# Reading a minibinder interface on cytidylate kinase

Target, cytidylate kinase from Bacillota: MEKHLVICIGRQFGSGGREIGLGLAKKLGIRFYDKEILKKAAEESGIVEELFEKADEKPTNSFLYSLSMGTHGQAMNFTNYNDYLTNDKLFLFQSNTIRDMAEKDSCVIIGRCADYILRGRKDMLSVFIHAPMELRIQRISRVRNVEEDAARSLIKKTDRQRANYYNFYADNDWGAADSYDVAINSGKLGVEKSIEVLAGICEHL

Starting minibinder, 74 residues: HKMTDEEITEEIDKLLEKISFEDDENKTLELAGQIAVLMMQTGDEEVFLDNFVEVLEAPPFMMWFDFIQEIRSV

The two are predicted to dock like this:
């Protein structure tokens, strides 16, 4: 008798978290969701249709470029009510998509605050994948074919963006030990052993 | 002259790569503005959707607000 399970994976950039999530889904024979969540939410929200109809009009000069030439970075913040409402609507549709996926299938979901959205479910396991900075730099340098200084900058930028997204919507601390059921140091275990350990945990739930 | 949807997608990918390594916020906004102008030239709604998703997956949050605002303000 197969147990219904949803595994939500947060991760540091360059930690192999996506590869671990995909490998876990394959090992357990369950669904893996990554890119579909945003695409489905964007379609169902109506925002793409709205923007595409506007895009049929003649191009105009960039508003954002004009701001960069004349101001000191005061153009945008979270207090812009129209932009805030648009982001909330998209987040709402992503949340509904995640709930539907979790209800329909046992699955692995990467990021998107899925652990917060699905919190309180008895069948949900929240996981955070991390690794030492030096190993993440080596991985990103190799995968992106860039120097280590560039890889370090990209890692810091990406992790900050993930934390900002999570902390804003989830009202939790991204990467903090008490935000998750399990934390895995993939630098210590490697991808394959991280998958084996997580699968073992899932089998004893 | 008019770019094809394939040429638009290729140029957007190039600009997104530049953004991923850009540290200056003003230059990032300028690149995002160029992407918005290119997206307004897209002829196919499915191509628009795919590029929209790729842009929102790139440096997220602040670019989401600015990018959506840019498209709406034109």
């Amino acid at each position: 008798m197969e147990k219904h399970l949803v595994i939500c994976i947060g991760r540091q950039f360059g930690s192999g978290g996506r590869e671990i999530g995909l490998g876990l889904a394959k090992k357990l024979g369950i669904r893996f969701y990554d890119k579909e969540i945003l695409k489905k939410a964007a379609e169902e929200s109506g925002i793409v249709e709205e923007l595409f109809e506007k895009a049929d009009e003649k191009p105009t000069n960039s508003f954002l470029y004009s701001l960069s030439m004349g101001t000191h970075g005061q153009a945008m913040n979270f207090t812009n009510y129209n932009d805030y409402l648009t982001n909330d609507k998209l987040f709402l549709f992503q949340s509904n998509t995640i709930r539907d996926m979790a209800e329909k299938d046992s699955c692995v979901i990467i990021g998107r605050c899925a652990d917060y959205i699905l919190r309180g479910r008895k069948d949900m396991l929240s996981v955070f994948i991390h690794a030492p900075m030096e190993l993440r730099i080596q991985r990103i340098s190799r995968v992106r074919n860039v120097e280590e200084d560039a890889a370090r900058s990209l890692i810091k930028k990406t992790d900050r963006q993930r934390a900002n997204y999570y902390n804003f919507y989830a009202d939790n601390d991204w990467g903090a030990a008490d935000s998750y059921d399990v934390a895995i140091n993939s630098g210590k275990l490697g991808v394959e052993k991280s998958i084996e350990v997580l699968a073992g945990i899932c089998e004893h739930l | 002259h008019k770019m094809t949807d394939e040429e638009i997608t290729e140029e957007i990918d190039k600009l997104l790569e530049k953004i991923s390594f850009e540290d200056d916020e003003n230059k990032t906004l300028e690149l995002a503005g160029q992407i918005a102008v290119l997206m307004m030239q897209t002829g196919d709604e499915e191509v628009f959707l795919d590029n929209f998703v790729e842009v929102l997956e790139a440096p997220p949050f602040m670019m989401w607000f600015d990018f959506i605002q840019e498209i709406r303000s034109v």

The site centers on a helical stretch of the target where nonpolar L38, I47, V48, L51 and F52 lie among charged residues. Binder helix 3 covers this patch, helix 4 reaches toward target T86 and N87, and the end of helix 1 meets target A150, L154 and K157.

All structures and effects on binding here are a model's plausible guesses, not measurements. Each round alters the parent sequence, meaning the best design so far, and every swap is in the binder.

## The turn into helix 4 and nearby contacts

What does P59I do to a loop whose proline rests against target K157? Computed binding goes up sharply, and the variant becomes the parent sequence. The isoleucine has no lasting target contact, but the binder shifts: its S20 gains a backbone hydrogen bond to target K157 and its F61 meets target N164, while some other helix 4 contacts lapse. Removing the rigid proline may let the loop settle more favorably.

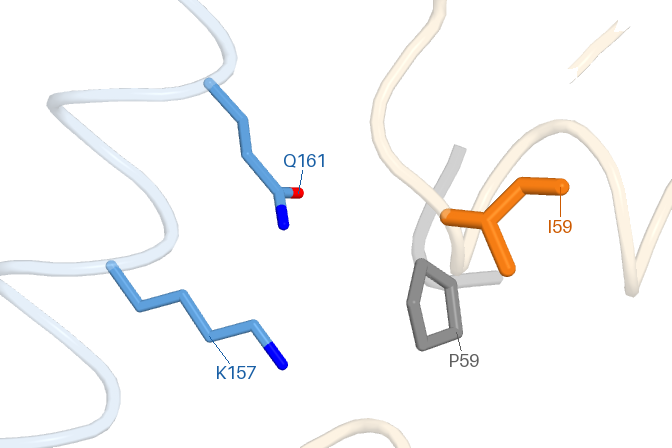
P59I near target K157 and Q161, with the old side chain gray, the new one orange and target residues blue. The close-ups each come from a single predicted structure, whose polar contacts are dashed; the text goes by what most predictions agree on, which may be fewer bonds.

What about E45D with F65V, where the glutamate touches target F52 and the phenylalanine touches target D83 and T86? The ranking hardly moves, so the parent sequence stays. D45 still meets target F52, while V65 only grazes target D83, Y84 and N87. The aromatic ring at 65 seems dispensable.

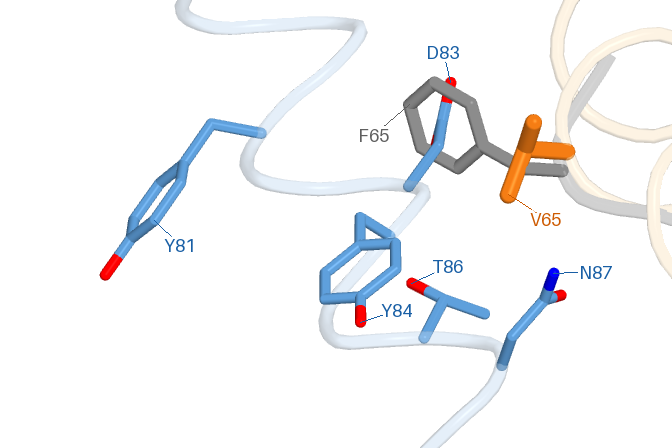
F65V beside target D83, Y84, T86 and N87.

## Helix 1 and the face of helix 3

How does F21L fare, replacing the helix 1 ring that lies against target A150 and L154? It is predicted to bind more weakly and is dropped. Leucine keeps no regular contact, the binder moves, and its S20 loses the hydrogen bond to target K157. The larger ring probably steadies this edge.

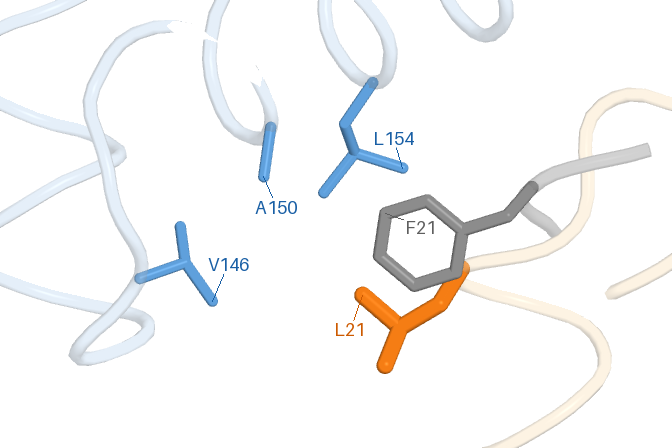
F21L beside target V146, A150 and L154.

What follows from pairing L29Y, at a helix 2 position without regular target contact, with L49F, whose leucine touches target K39, E43 and V48? The pair ranks far worse and is set aside. Y29 finds no partner. F49 adds target A42, but binder F52 loses that contact and binder E46 loses its salt bridge to target K39. Crowding on helix 3 is plausible, though either swap could be responsible.

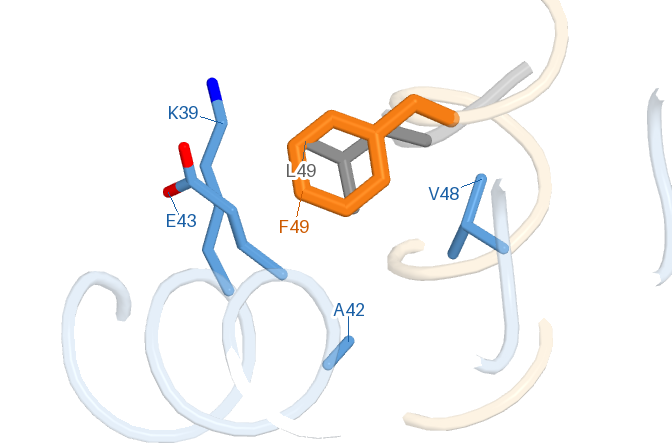
L49F among target K39, A42, E43 and V48.

What happens when L56K puts a charge where helix 3 meets target L38? Computed binding goes down steeply, and leucine stays. The variant cannot be placed on the target with confidence. A likely reason is the cost of stripping water from a charged group to set it against a nonpolar side chain.

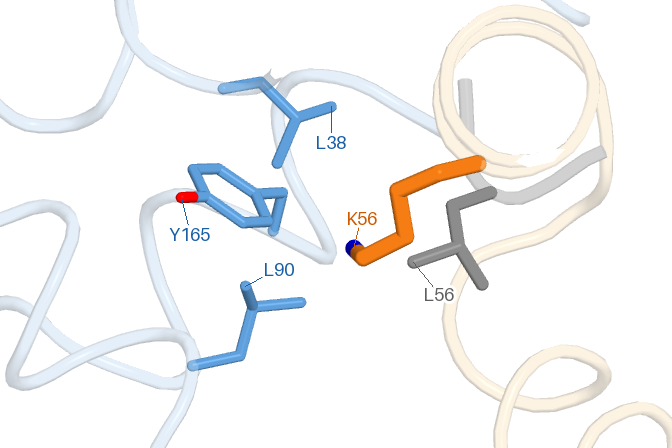
L56K with target L38, L90 and Y165.

## The binder's tail and the approach to helix 2

Does S73K matter, given that this serine at the end of helix 4 has no consistent target partner? The variant is a better predicted binder and becomes the parent sequence. Lysine has no consistent partner either, so the contacts do not explain the gain.

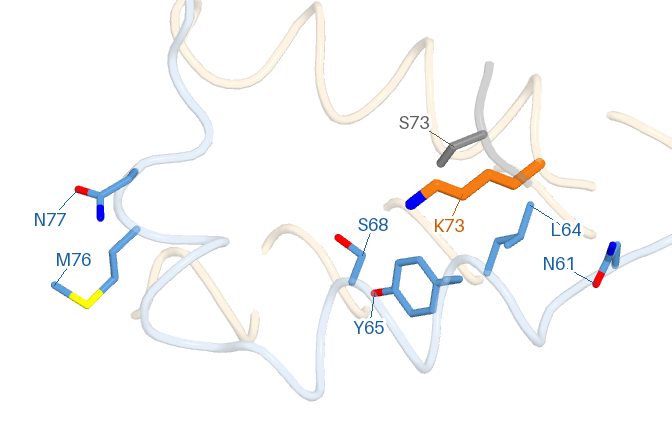
S73K with target N61, L64, Y65 and S68.

What comes of K73Q with V74S, changing that lysine and the terminal valine that brushes target K58? The pair ranks worse and is not kept. Q73 holds no contact, S74 skims target K54, and a salt bridge between binder E17 and target R144 disappears. Giving up the helpful lysine may contribute, but the swaps are not tested separately.

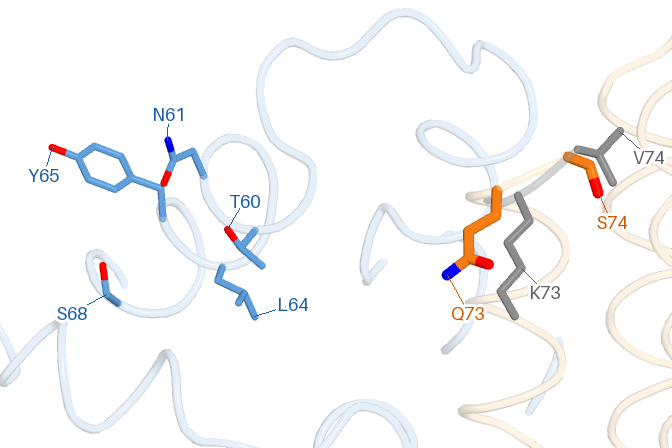
K73Q and V74S with target T60, N61, L64 and Y65.

How does E22D affect the loop after helix 1, where the glutamate has a backbone hydrogen bond to target K157? The result is a much poorer predicted binder, so E22 remains. Aspartate only grazes target R160. Binder E17, S20 and F21 also lose their respective contacts with target R144, K157 and A150. Aspartate keeps the charge but has different backbone preferences, which may unsettle the whole segment.

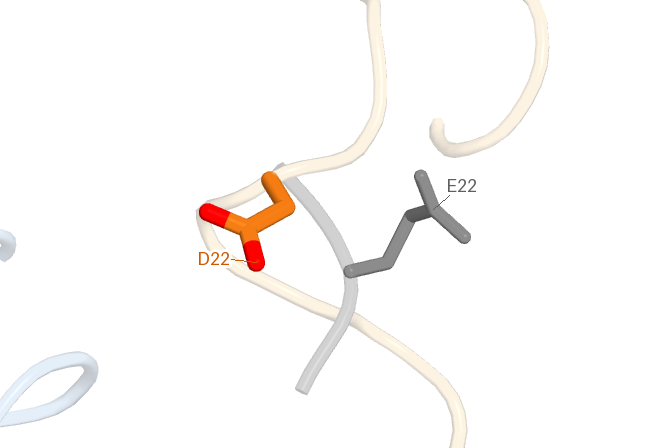
E22D, with the old binder laid onto the new pose and no target residue close enough to draw.

What does L29A do, trimming a helix 2 leucine that has no lasting hold on the target? Computed binding goes down, and the swap is dropped. Alanine brushes target L64, the pose changes, and binder F52 parts from target I47. Leucine may support the binder's own shape, which would also fit the result for the pair containing L29Y.

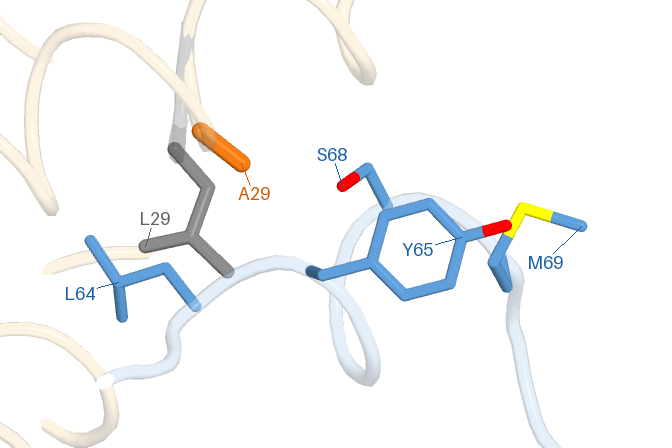
L29A with target L64, Y65, S68 and M69.

## Helices 3 and 4 against the target

What if F52L, at a binder ring touching target A42, I47, V48 and L51, comes with V74F, at the valine skimming target K58? This variant is predicted to bind far more weakly and is discarded. L52 only just reaches target V48 and L51, while F74 meets target L64. The binder shifts, its F48 leaving target V48 and its I68 leaving target I47. An underfilled nonpolar patch is a reasonable explanation, although V74F may share the blame.

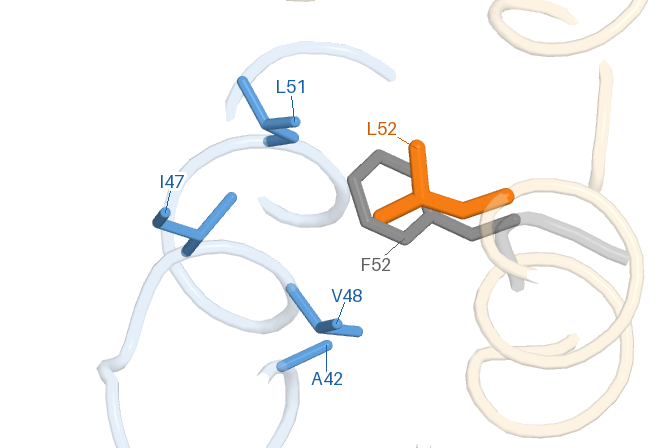
F52L facing target A42, I47, V48 and L51.

How do E45K and F65E work together, replacing the glutamate against target F52 and the ring against target D83 and T86? The variant is predicted to bind more tightly, and both swaps enter the parent sequence. K45 keeps target F52 and adds a salt bridge to target E49. E65 lies against target L85 and hydrogen bonds to the backbone and side chain of target T86, while binder F61 and W64 pick up target N87. Both new residues appear to suit their polar neighbors, so neither earns sole credit.

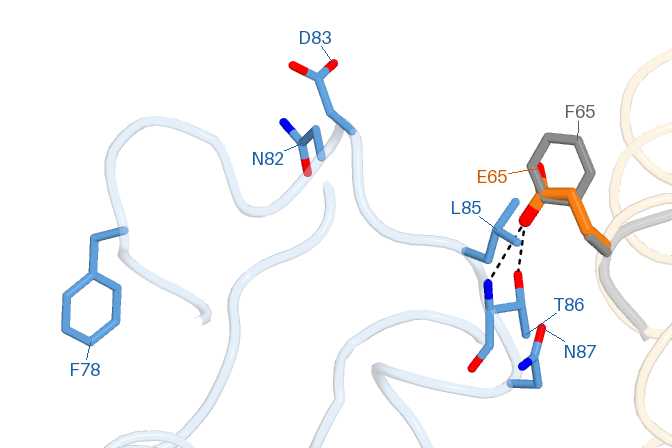
F65E near target D83, L85, T86 and N87.

What does F52N alone do at the binder ring spanning target A42, I47, V48 and L51? It ranks far worse, and phenylalanine is retained. No reliable bound arrangement emerges. Small, polar asparagine presumably cannot cover this patch, and the earlier leucine variant suggests that size matters along with nonpolar character.

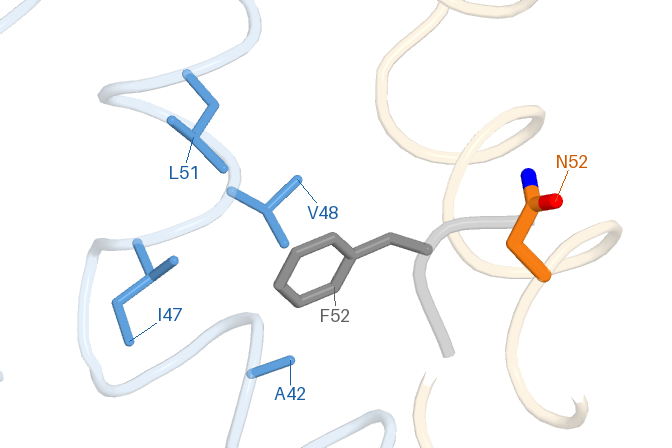
F52N laid onto the earlier design's pose, beside target A42, I47, V48 and L51.

## Around the ends of helix 3

How does E57I change things where the glutamate leans on target L38? Computed binding is about level, and the parent sequence stands. Isoleucine touches target K35 instead, perhaps trading one modest contact for another.

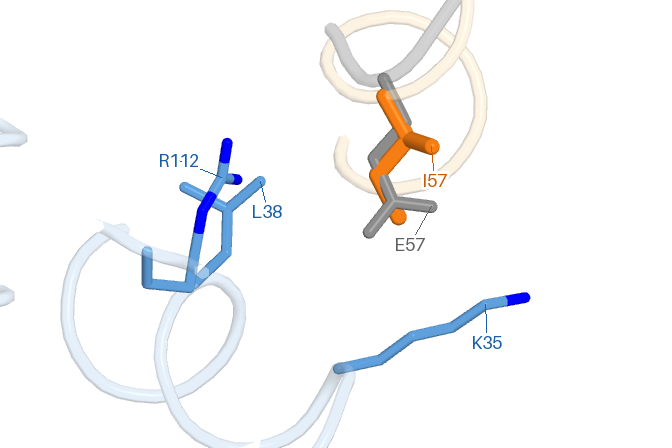
E57I near target K35, L38 and R112.

And A58H, enlarging the neighboring alanine that grazes target Q161? It ranks about the same and is not adopted. Histidine finds no stable partner, and binder E57 loses touch with target L38, again suggesting that this contact counts for little.

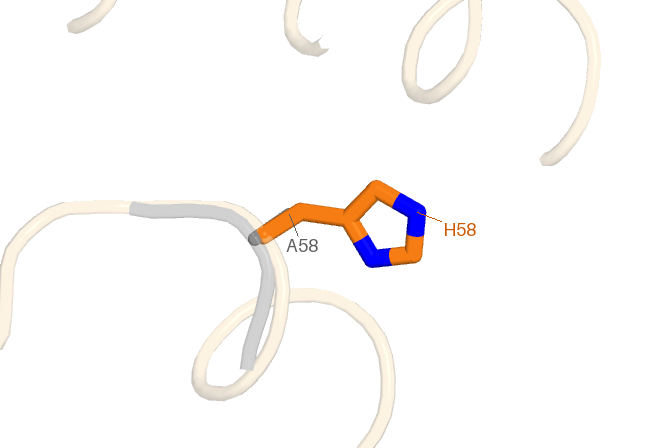
A58H, with no target residue near enough to draw.

What is the effect of T42I, in the loop before helix 3, where threonine lightly touches target F52? Predicted binding is essentially unchanged, so threonine stays. Isoleucine makes the same faint contact, probably too glancing for a more nonpolar side chain to help.

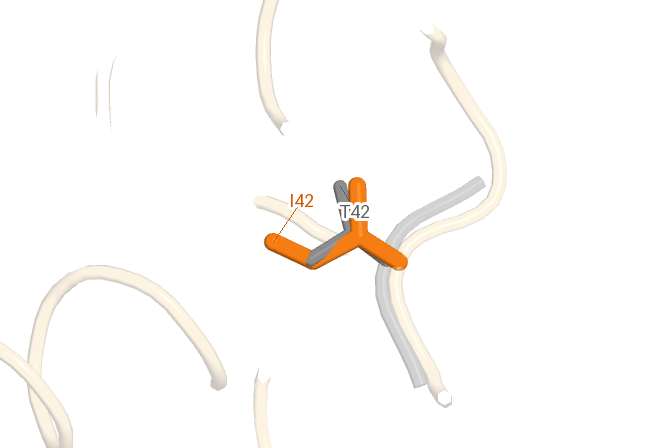
T42I, with no target residue within drawing distance.

What happens with K45F, when the lysine touches target F52 and forms a salt bridge with target E49? The ranking holds roughly steady, and the parent sequence keeps K45. Phenylalanine lies against target V48, E49 and F52, while binder E65 slips off target L85. Added packing may offset the lost salt bridge, or this position may simply matter little.

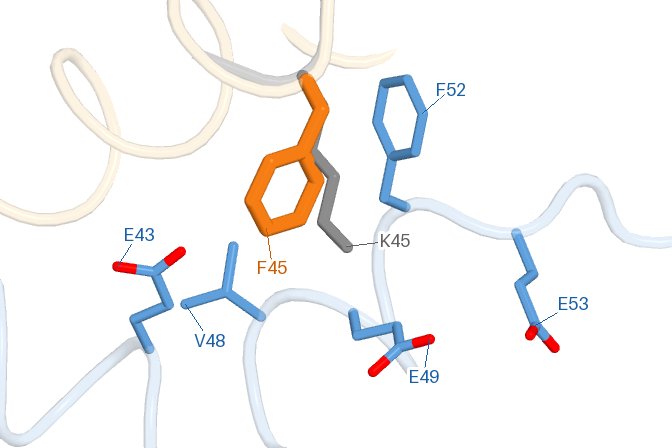
K45F beside target V48, E49 and F52.

## The whole interface

The best design carries E45K, P59I, F65E and S73K, and it ranks far better than the start.

Its sequence: HKMTDEEITEEIDKLLEKISFEDDENKTLELAGQIAVLMMQTGDKEVFLDNFVEVLEAIPFMMWEDFIQEIRKV

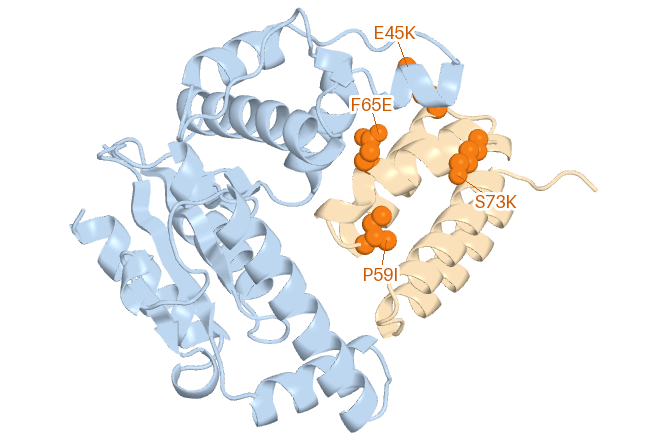
The final complex, with the target pale blue, the binder pale orange and side chains that differ from the start as orange spheres.

The predictions favor a nonpolar helix 3 face, formed by binder F48, L49, F52, V53 and L56, over the target's patch from L38 to F52. The evidence is clearest for a large ring at binder 52 and an uncharged, nonpolar residue at 56. On one flank, they favor binder F21 against target A150 and L154, with binder E22 and its neighbors making backbone hydrogen bonds to target K157. On the other, aromatic binder F61 and W64 meet target N87, and binder E65, favored together with K45, hydrogen bonds to target T86.

Binder I59 and K73 raise computed binding without lasting contacts of their own, while positions 42, 45, 57 and 58 tolerate the swaps tried. The predictions argue against proline at 59, a small polar residue at 52, lysine at 56 and shorter side chains at 21, 22 or 29. Extra bulk at 29 and 49 is also disfavored, at least in combination.